Designing a minibinder for a YdhG-like protein

This site on the YdhG-like domain-containing protein of Leucobacter soli poses a mixed chemical problem. Aromatic and aliphatic side chains lie among charged and polar ones, so a binder must cover greasy surface without stranding groups that need water or a bonding partner. Every structure and binding change described here is a computational prediction, not an observation.

Target sequence: MASKQPAMSPSDIPVDEVLDRATGPRRAEAEELLALHREVSGAAPVVWAGRIIGFGEYEYRYESGHGGRAPLLAFAPGPTRHTIYLSNDFSERWPDLMAALGRHRASKVCLYLTRLTGIDRDALRALLERSLADTLEEWG

Starting binder, an 85-residue helical minibinder: NEERENEILKEFLEKIIELSGAEVDEETVDEMKFDFMMYMGKKAMKKLDKEIIKDMVDMFKDYMPGVNPEEVKEIIKEFFKKLKQ

A model of the two together, with the target as the first chain:
């Protein structure tokens, strides 16, 4: 029986399979997000956890001894929205970029975009650059 | 360790889903798992504190808005207690 909950680790799953989760106009948007993440990170895309397209890699550790690997930048295309993974509390830390960005929802580490229509690409790129720098400073 | 942490996370998510009483499909469970795993990697915190608990309660409310925050908080504390073992 194959595992339904893959570990947070890189895999050989074809990137196109994950991109294909985005339907309709989001499919081309997923290609644009992939290109942007590649440009900012300088890394090739790799599928993590069956559903996340990651760029680069770092190791983290807590005092408890628990740790793991994670991608430096990552996003997950989907049928109803794109999920972009950013630095903890990014929306509070960079409110000028969030104000310029366009329509979105944000959690602690997730930026949700239903579409890229109306999204300020310079603001999005800046968020990725800031998140990458943060992760490298903290764990790099 | 990675396998152990995945099992503890799975049990934690199952408890939260049971608490909500909502039927949550497998894809939503996977999304919750991925989001929490990414949060763990992005957070610079070394120990459980009130900020981490609040963050996780807020993340669960996004997926299951009818869940009781105080009950979720207690399950989160149990989760981190198991991780320390």
């Amino acid at each position: 029986m194959a595992s339904k909950q893959p570990a947070m680790s890189p895999s050989d799953i074809p990137v196109d399979e994950v991109l294909d989760r985005a339907t309709g106009p989001r499919r081309a948007e997923a290609e644009e997000l992939l290109a942007l993440h590649r440009e900012v990170s300088g890394a090739a895309p790799v599928v993590w956890a069956g559903r996340i397209i990651g760029f680069g890699e770092y190791e983290y550790r807590y005092e408890s001894g628990h740790g793991g690997r994670a991608p430096l930048l990552a996003f997950a295309p989907g049928p109803t929205r794109h999920t972009i993974y950013l630095s903890n509390d990014f929306s509070e830390r960079w409110p000028d970029l969030m104000a310029a960005l366009g329509r979105h929802r944000a959690s602690k580490v997730c930026l949700y975009l239903t579409r890229l229509t109306g999204i300020d690409r310079d603001a999005l790129r800046a968020l990725l650059e800031r998140s990458l720098a943060d992760t490298l400073e903290e764990w790099g | 360790n990675e396998e152990r942490e995945n099992e503890i996370l799975k049990e934690f998510l199952e408890k939260i889903i049971e608490l909500s009483g909502a039927e949550v499909d497998e894809e939503t469970v996977d999304e919750m798992k991925f989001d929490f795993m990414m949060y763990m990697g992005k957070k610079a915190m070394k120990k459980l504190d009130k900020e981490i608990i609040k963050d996780m309660v807020d993340m669960f409310k996004d997926y299951m808005p009818g869940v009781n925050p105080e009950e979720v908080k207690e399950i989160i504390k149990e989760f981190f207690k198991k991780l320390k073992q």

Each step mutates the binder and compares it with the baseline, the best design up to that point.

1. True or false: Glu27→Leu/Glu31→Phe changes predicted binding very little. Both helix 2 glutamates graze target Arg51, and Glu31 also brushes target Arg81. False; predicted binding deteriorates sharply, and the baseline stays. No reliable bound arrangement emerges. Hydrophobic side chains probably suit this arginine-rich patch poorly, though neither mutation can be blamed separately.

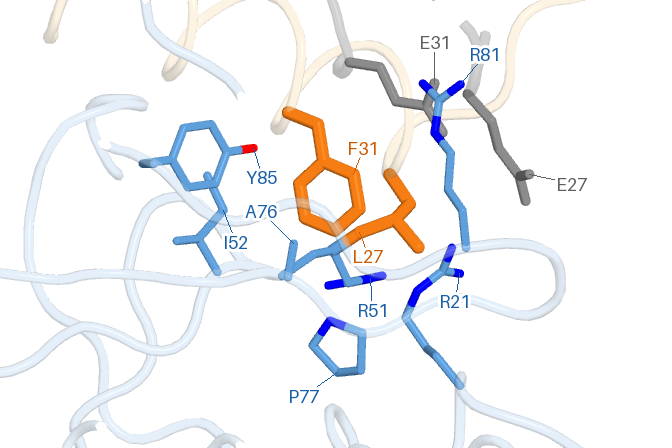
Glu27→Leu/Glu31→Phe near target Arg21, Arg51 and Arg81, with old side chains gray, new ones orange and target residues blue. Each close-up shows one of several predicted models, with close polar atoms joined by dashes; the text goes by what most predictions agree on, which may be fewer bonds.

2. Should Met38→Glu go into an affinity-maturation round? Met38, in helix 2, nestles against target Met8, Ile52, Pro71 and Tyr85. No; it is predicted to undermine binding severely and is dropped. The binder finds no convincing placement, probably because burying a carboxylate in this hydrophobic pocket strips it of water without offering a countercharge.

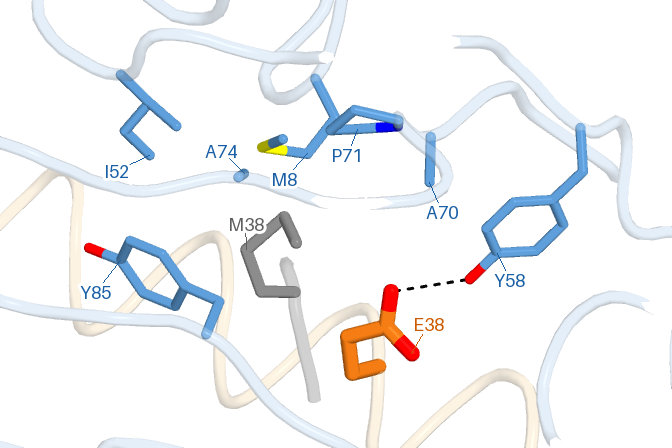
Met38→Glu among target Met8, Ile52, Pro71 and Tyr85.

3. Does Lys43→Asn/Glu71→Lys make this a weaker binder in the model? Lys43, in helix 2, skims target Tyr62, Asn88 and Trp139, while Glu71, in helix 4, has no lasting contact. Not weaker; it is predicted to be stronger and becomes the baseline. Asn43 rests against target Asn88 and hydrogen-bonds to it, although binder residues 40 to 42 each lose a hydrogen bond. Lys71 stays off the interface, so the amide pairing is the likelier cause, but it is not tested alone.

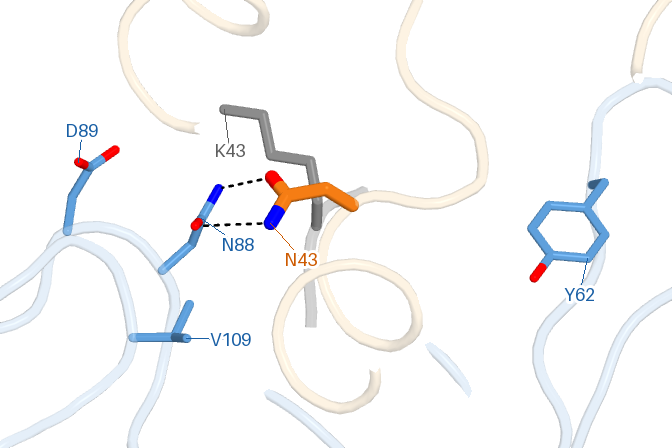
Lys43→Asn near target Tyr62, Asn88 and Asp89.

4. Should Glu2→His/Lys10→Thr count as a predicted gain-of-binding variant? In helix 1, Glu2 just reaches target His66, and Lys10 has no regular partner. No, the predicted effect is neutral, and the baseline stands. His2 bonds to the backbone of target Gly67 and leans on Gly68, while Thr10 grazes target Gln5. These added contacts bring no evident benefit.

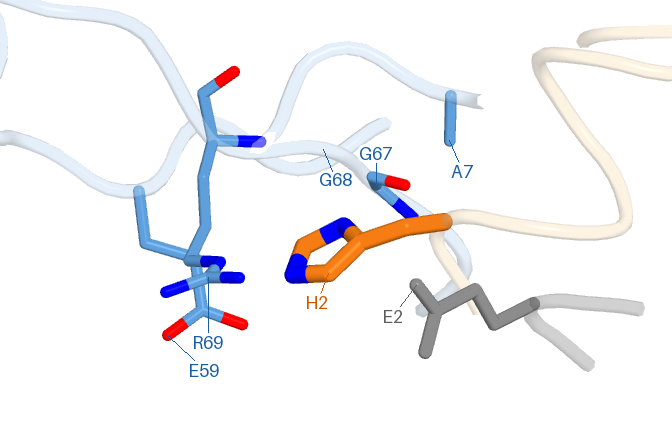
Glu2→His near target Gly67, Gly68 and Arg69, with the old binder laid onto the new pose.

5. True or false: Lys33→Leu/Gly41→Tyr leaves modelled binding almost unchanged. In helix 2, Lys33 makes no sustained contact, and the backbone of Gly41 hydrogen-bonds to target Tyr58. False; modelled binding deteriorates greatly, and the pair is discarded. No dependable complex forms. A long, rigid ring may not fit beside the target's tyrosines, though Leu33 could also contribute.

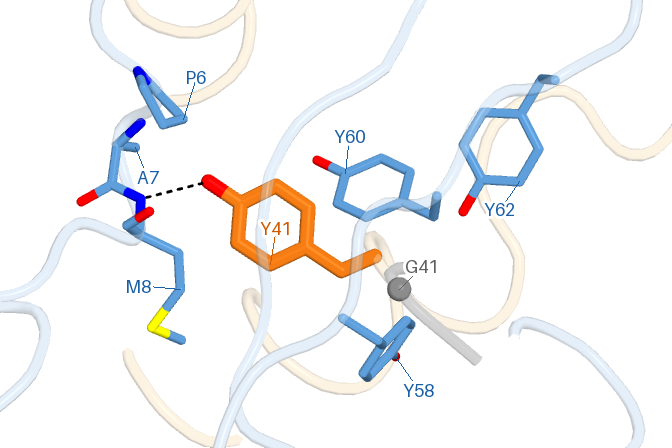
Gly41→Tyr near target Tyr58, Tyr60 and Tyr62.

6. Is Met38→Phe worth taking into affinity maturation? Met38 still sits among target Met8, Ile52, Pro71 and Tyr85. No; it is expected to undermine binding, so methionine stays. Phe38 keeps three of those neighbors but trades Ile52 for Val109, and binder Gly41 loses its bond to target Tyr58. Hydrophobicity alone seems insufficient: a flexible chain probably fits this pocket better than a flat ring.

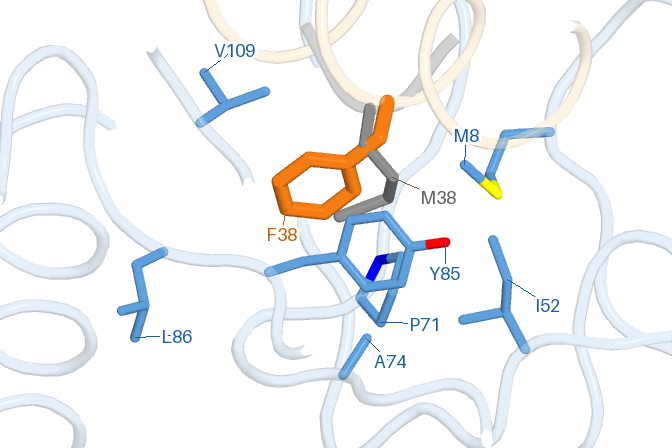
Met38→Phe among target Met8, Ile52, Pro71, Tyr85 and Val109.

7. Might Met45→Arg make the predicted binding weaker? Met45, in the loop after helix 2, lies against target Trp139. Not weaker; stronger in the prediction, and it joins the baseline. Arg45 keeps the tryptophan contact and adds a hydrogen bond to the backbone of target Glu138. Arginine plausibly helps by combining a long packing surface with a positive, hydrogen-donating tip, although helix 1 also changes its contacts.

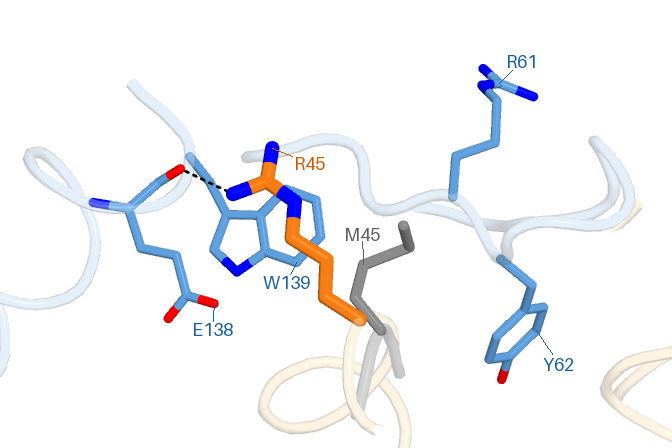
Met45→Arg beside target Glu138 and Trp139.

8. Is Met38→Gly/Lys42→Val a gain-of-binding variant in the model? In helix 2, Met38 touches target Met8, Pro71 and Tyr85, and Lys42 touches target Leu86 and Val109. No, it loses predicted binding and is set aside. The binder shifts, leaving Gly38 in faint contact with target Ile52 and Tyr85 while Val42 moves onto Pro71 and Tyr85. Binder Glu27 loses its salt bridges. Valine may be a poor stand-in for the missing methionine, and both replacements tend to destabilize helices.

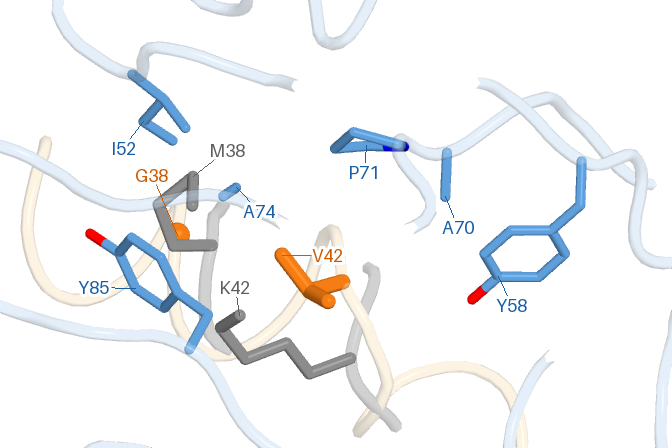
Met38→Gly/Lys42→Val near target Ile52, Tyr58, Pro71 and Tyr85, with the old binder laid onto the new pose.

9. True or false: Glu27→Asp/Glu31→His makes little difference to computed binding. Glu27 now forms salt bridges with target Arg21 and Arg51, and Glu31 with target Arg81. False; computed binding falls steeply, and both glutamates stay. Asp27 retains its bridges, but His31 finds no stable partner. This points to the lost charge at 31, although shortening residue 27 may also matter.

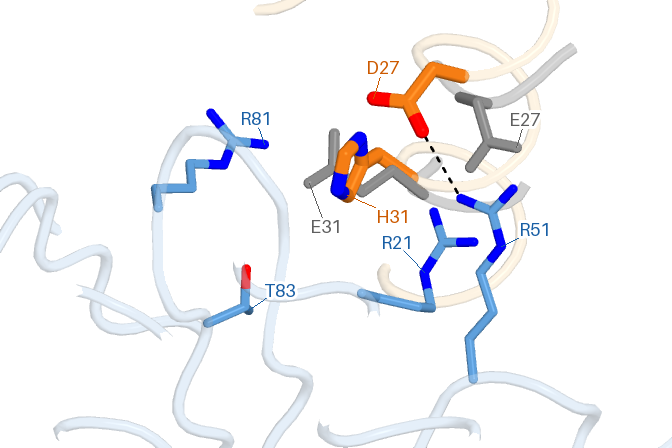
Glu27→Asp/Glu31→His near target Arg21, Arg51 and Arg81.

10. Should Phe34→Val/Arg45→Gly enter a maturation round? Phe34, in helix 2, covers target Ala49, Arg51 and Ile52, while Arg45 engages target Glu138 and Trp139. It is optional; predicted binding is about the same, and the baseline is kept. Val34 still meets target Arg51 and Ile52, whereas Gly45 only brushes its neighbors. Position 34 apparently needs no ring. Gains there or elsewhere might offset the missing arginine, but the pair cannot settle this.

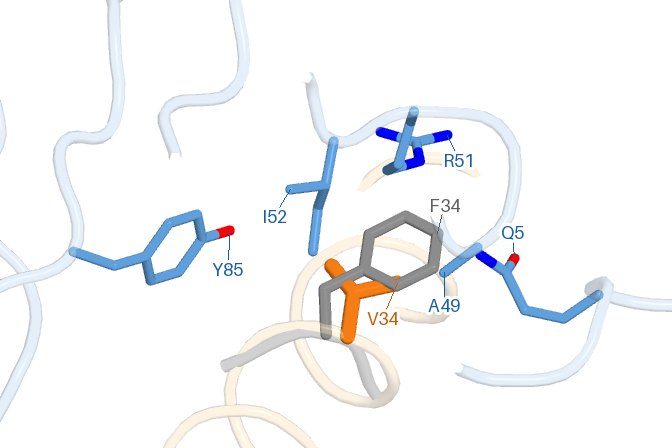
Phe34→Val near target Ala49, Arg51 and Ile52.

11. Would Asn1→Asp/Lys42→Gln give a weaker binder in the model? Asn1, at the N-terminus, grazes target Gly67, and Lys42 rests on target Leu86 and Val109. Not weaker; it is predicted to be stronger, and both mutations are carried forward. Asp1 forms a salt bridge with target Arg61 and hydrogen bonds with His66 and the Gly67 backbone. Gln42 bonds to target Tyr58, Thr135 and the Asn88 backbone. Its neutral amide, both donor and acceptor, may suit this partly enclosed spot, but either mutation could drive the gain.

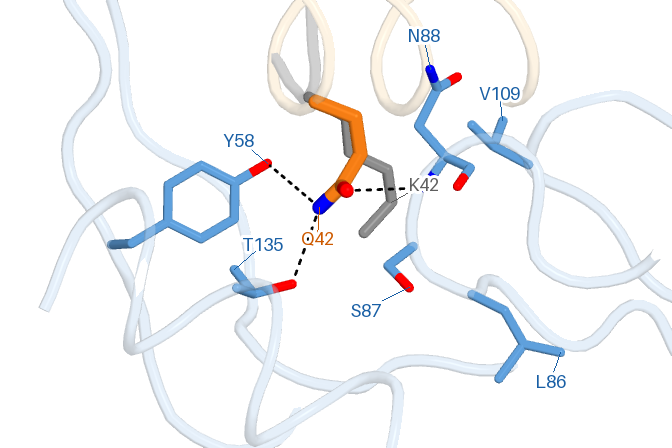
Lys42→Gln among target Tyr58, Ser87, Asn88, Val109 and Thr135.

12. Does Phe34→Asp/Gly41→Ile qualify as a predicted gain of binding? Phe34 contacts target Gln5, Ala49, Arg51 and Ile52, while Gly41 lies loosely near target Tyr58, Tyr60 and Trp139. Yes, it gains predicted binding and becomes the baseline. Asp34 forms a salt bridge with target Arg51, which binder Glu27 and Asp30 relinquish, and Asp1 loses its bridge to target Arg61. Ile41 fits against target Tyr58, Tyr60 and Ala70, perhaps filling a space that tyrosine would overfill. The two contributions cannot be separated.

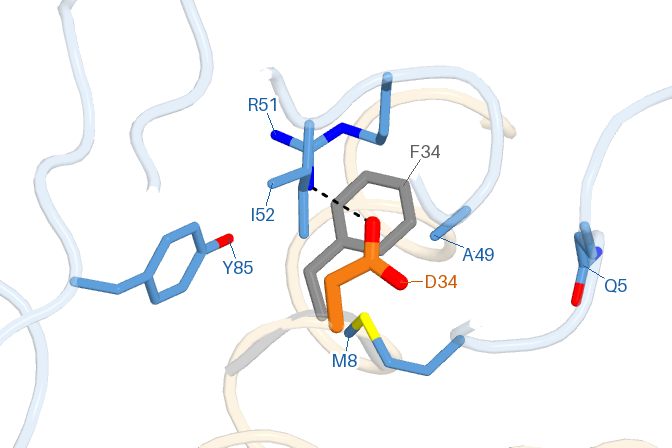
Phe34→Asp near target Arg51, Ile52 and Tyr85.

13. True or false: Arg4→His/Lys84→Tyr barely alters predicted binding. Arg4, in helix 1, touches target His66; Lys84, in helix 4, lies on target Tyr62 and bonds through its backbone to target Ser64. False; predicted binding deteriorates, and neither is kept. His4 and Tyr84 preserve the packing, but the Ser64 bond disappears. That may matter, though the contacts explain little here.

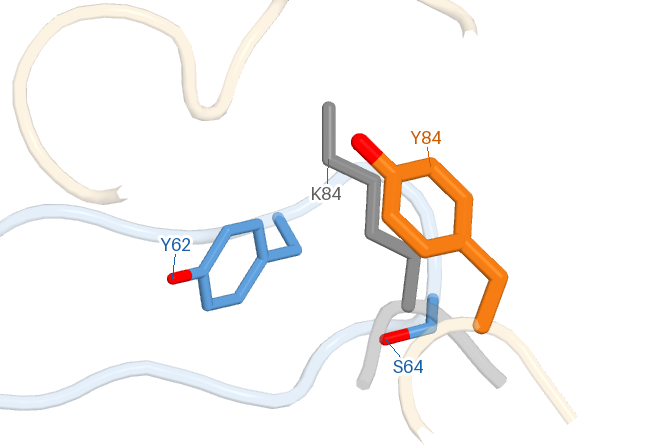
Lys84→Tyr beside target Tyr62 and Ser64.

14. Does Ala44→Ser/Asp62→Phe belong in a maturation round? Ala44, in the loop after helix 2, sits against target Tyr62 and Trp139, and Asp62, in helix 3, pairs with target Arg105. No; it is expected to weaken binding and is left out. Ser44 loses the Trp139 contact, and Phe62 replaces the salt bridge with packing on target Arg105 and Tyr112. Either a hydroxyl among aromatic rings or the missing charge could be responsible.

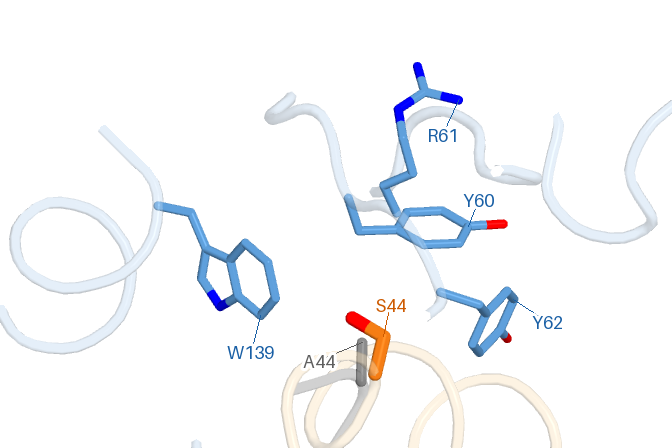
Ala44→Ser near target Tyr62 and Trp139.

15. Does Glu26→Gln/Arg45→Glu weaken the modelled binding? Glu26, in helix 2, just reaches target Lys4, while Arg45 lies on target Trp139 and bonds to the Glu138 backbone. Yes, it is a weaker binder in the model, so the baseline holds. Gln26 has no persistent contact. Glu45 still touches target Trp139 but loses the hydrogen bond and brings its negative charge close to target Glu138. That repulsion could explain why glutamate seems less well tolerated than glycine, though each comes with a second mutation.

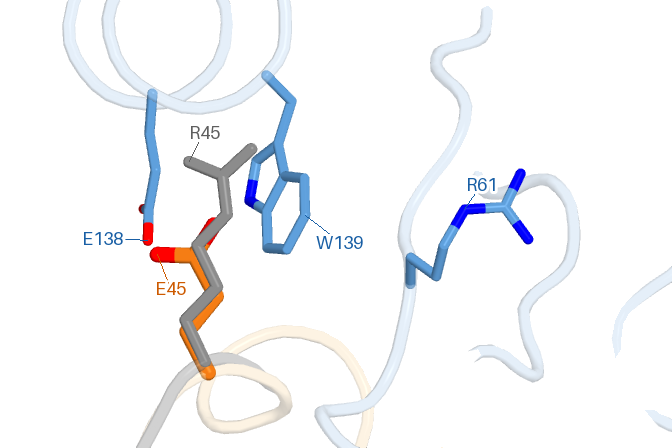
Arg45→Glu near target Arg61, Glu138 and Trp139.

16. Should Asp1→Ser/Lys47→Pro be considered a predicted gain-of-binding variant? Asp1 hydrogen-bonds to target His66 and Gly67, and Lys47, in the loop after helix 2, forms a salt bridge with target Glu63. No, it loses predicted binding and is not adopted. Neither new residue holds on to the target, and binder Glu2 and Arg4 also lose contacts. Releasing these polar anchors is the likely cost, and proline may additionally distort the loop.

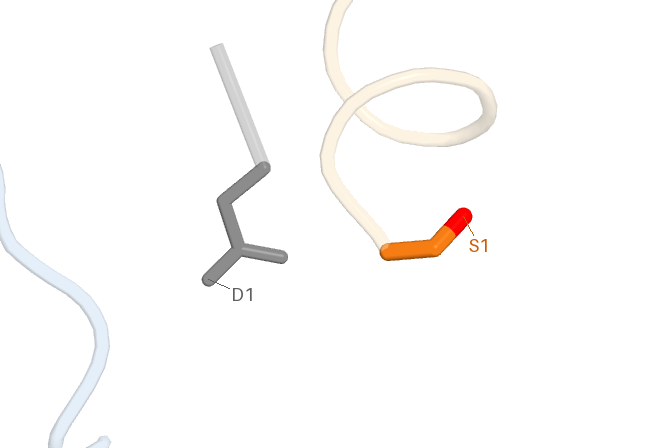
Asp1→Ser, with the old binder laid onto the new pose and no target residue close enough to be drawn.

17. True or false: Lys47→Arg changes computed binding very little. Lys47 is paired with target Glu63. True; computed binding is essentially level, and lysine stays. Arg47 makes the same salt bridge, suggesting that either positive side chain serves.

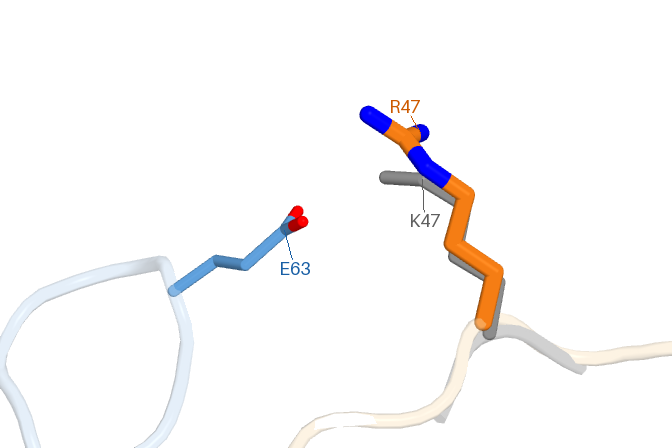
Lys47→Arg beside target Glu63.

18. Should Asp34→Ser/Lys84→Ser go forward to affinity maturation? Asp34 bridges to target Arg51 and touches Ile52, while Lys84 contacts target Tyr62 and Ser64. No; it is predicted to undermine binding, and the baseline remains. Ser34 hydrogen-bonds to target Arg51 and Tyr85 but cannot form a salt bridge, Ser84 disengages, and helix 1 loses some contacts. Since uncharged residues are tolerated at 34 in earlier designs, the loss at 84 may well share the blame.

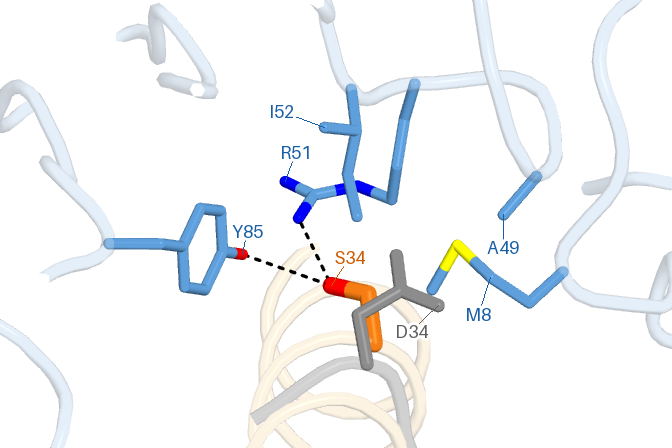
Asp34→Ser near target Arg51, Ile52 and Tyr85.

The best design comes from step 12 and carries Asn1→Asp/Phe34→Asp/Gly41→Ile/Lys42→Gln/Lys43→Asn/Met45→Arg/Glu71→Lys. It has a confidently modelled interface and is predicted to bind far better than the starting binder.

Final sequence: DEERENEILKEFLEKIIELSGAEVDEETVDEMKDDFMMYMIQNARKKLDKEIIKDMVDMFKDYMPGVNPEKVKEIIKEFFKKLKQ

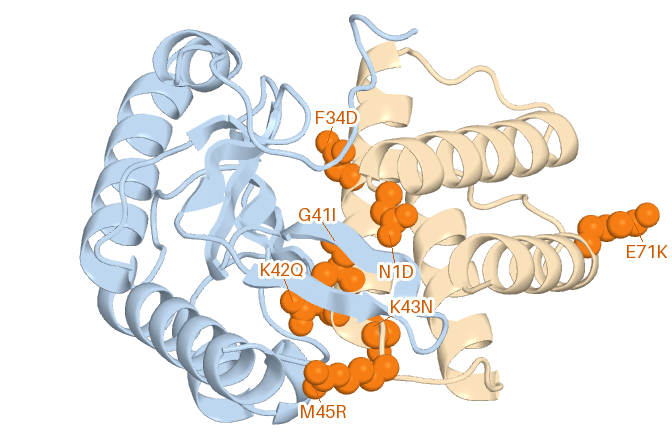
The whole final complex, with the target pale blue, the binder pale orange and side chains that differ from the start as orange spheres.

The predictions favor a binder whose helix 2 carries the interface, with closely fitted hydrophobic residues flanked by polar partners. The clearest preference is for methionine at 38, against target Met8, Pro71 and Tyr85. Paired mutations also support isoleucine at 41 beside target Tyr58 and Tyr60, amides at 42 and 43 near target Asn88, and acids at 27, 31 and 34 facing target Arg21, Arg81 and Arg51, respectively, though 34 also accepts hydrophobic residues.

Around this core, the predictions favor arginine at 45 by target Glu138 and Trp139, and either lysine or arginine at 47 opposite target Glu63. More tentatively, they favor keeping binder Asp1, Ala44, Asp62 and Lys84. They argue against an acid, an aromatic ring or an empty space at 38, tyrosine at 41, a negative charge at 45, and loss of the acid at 31.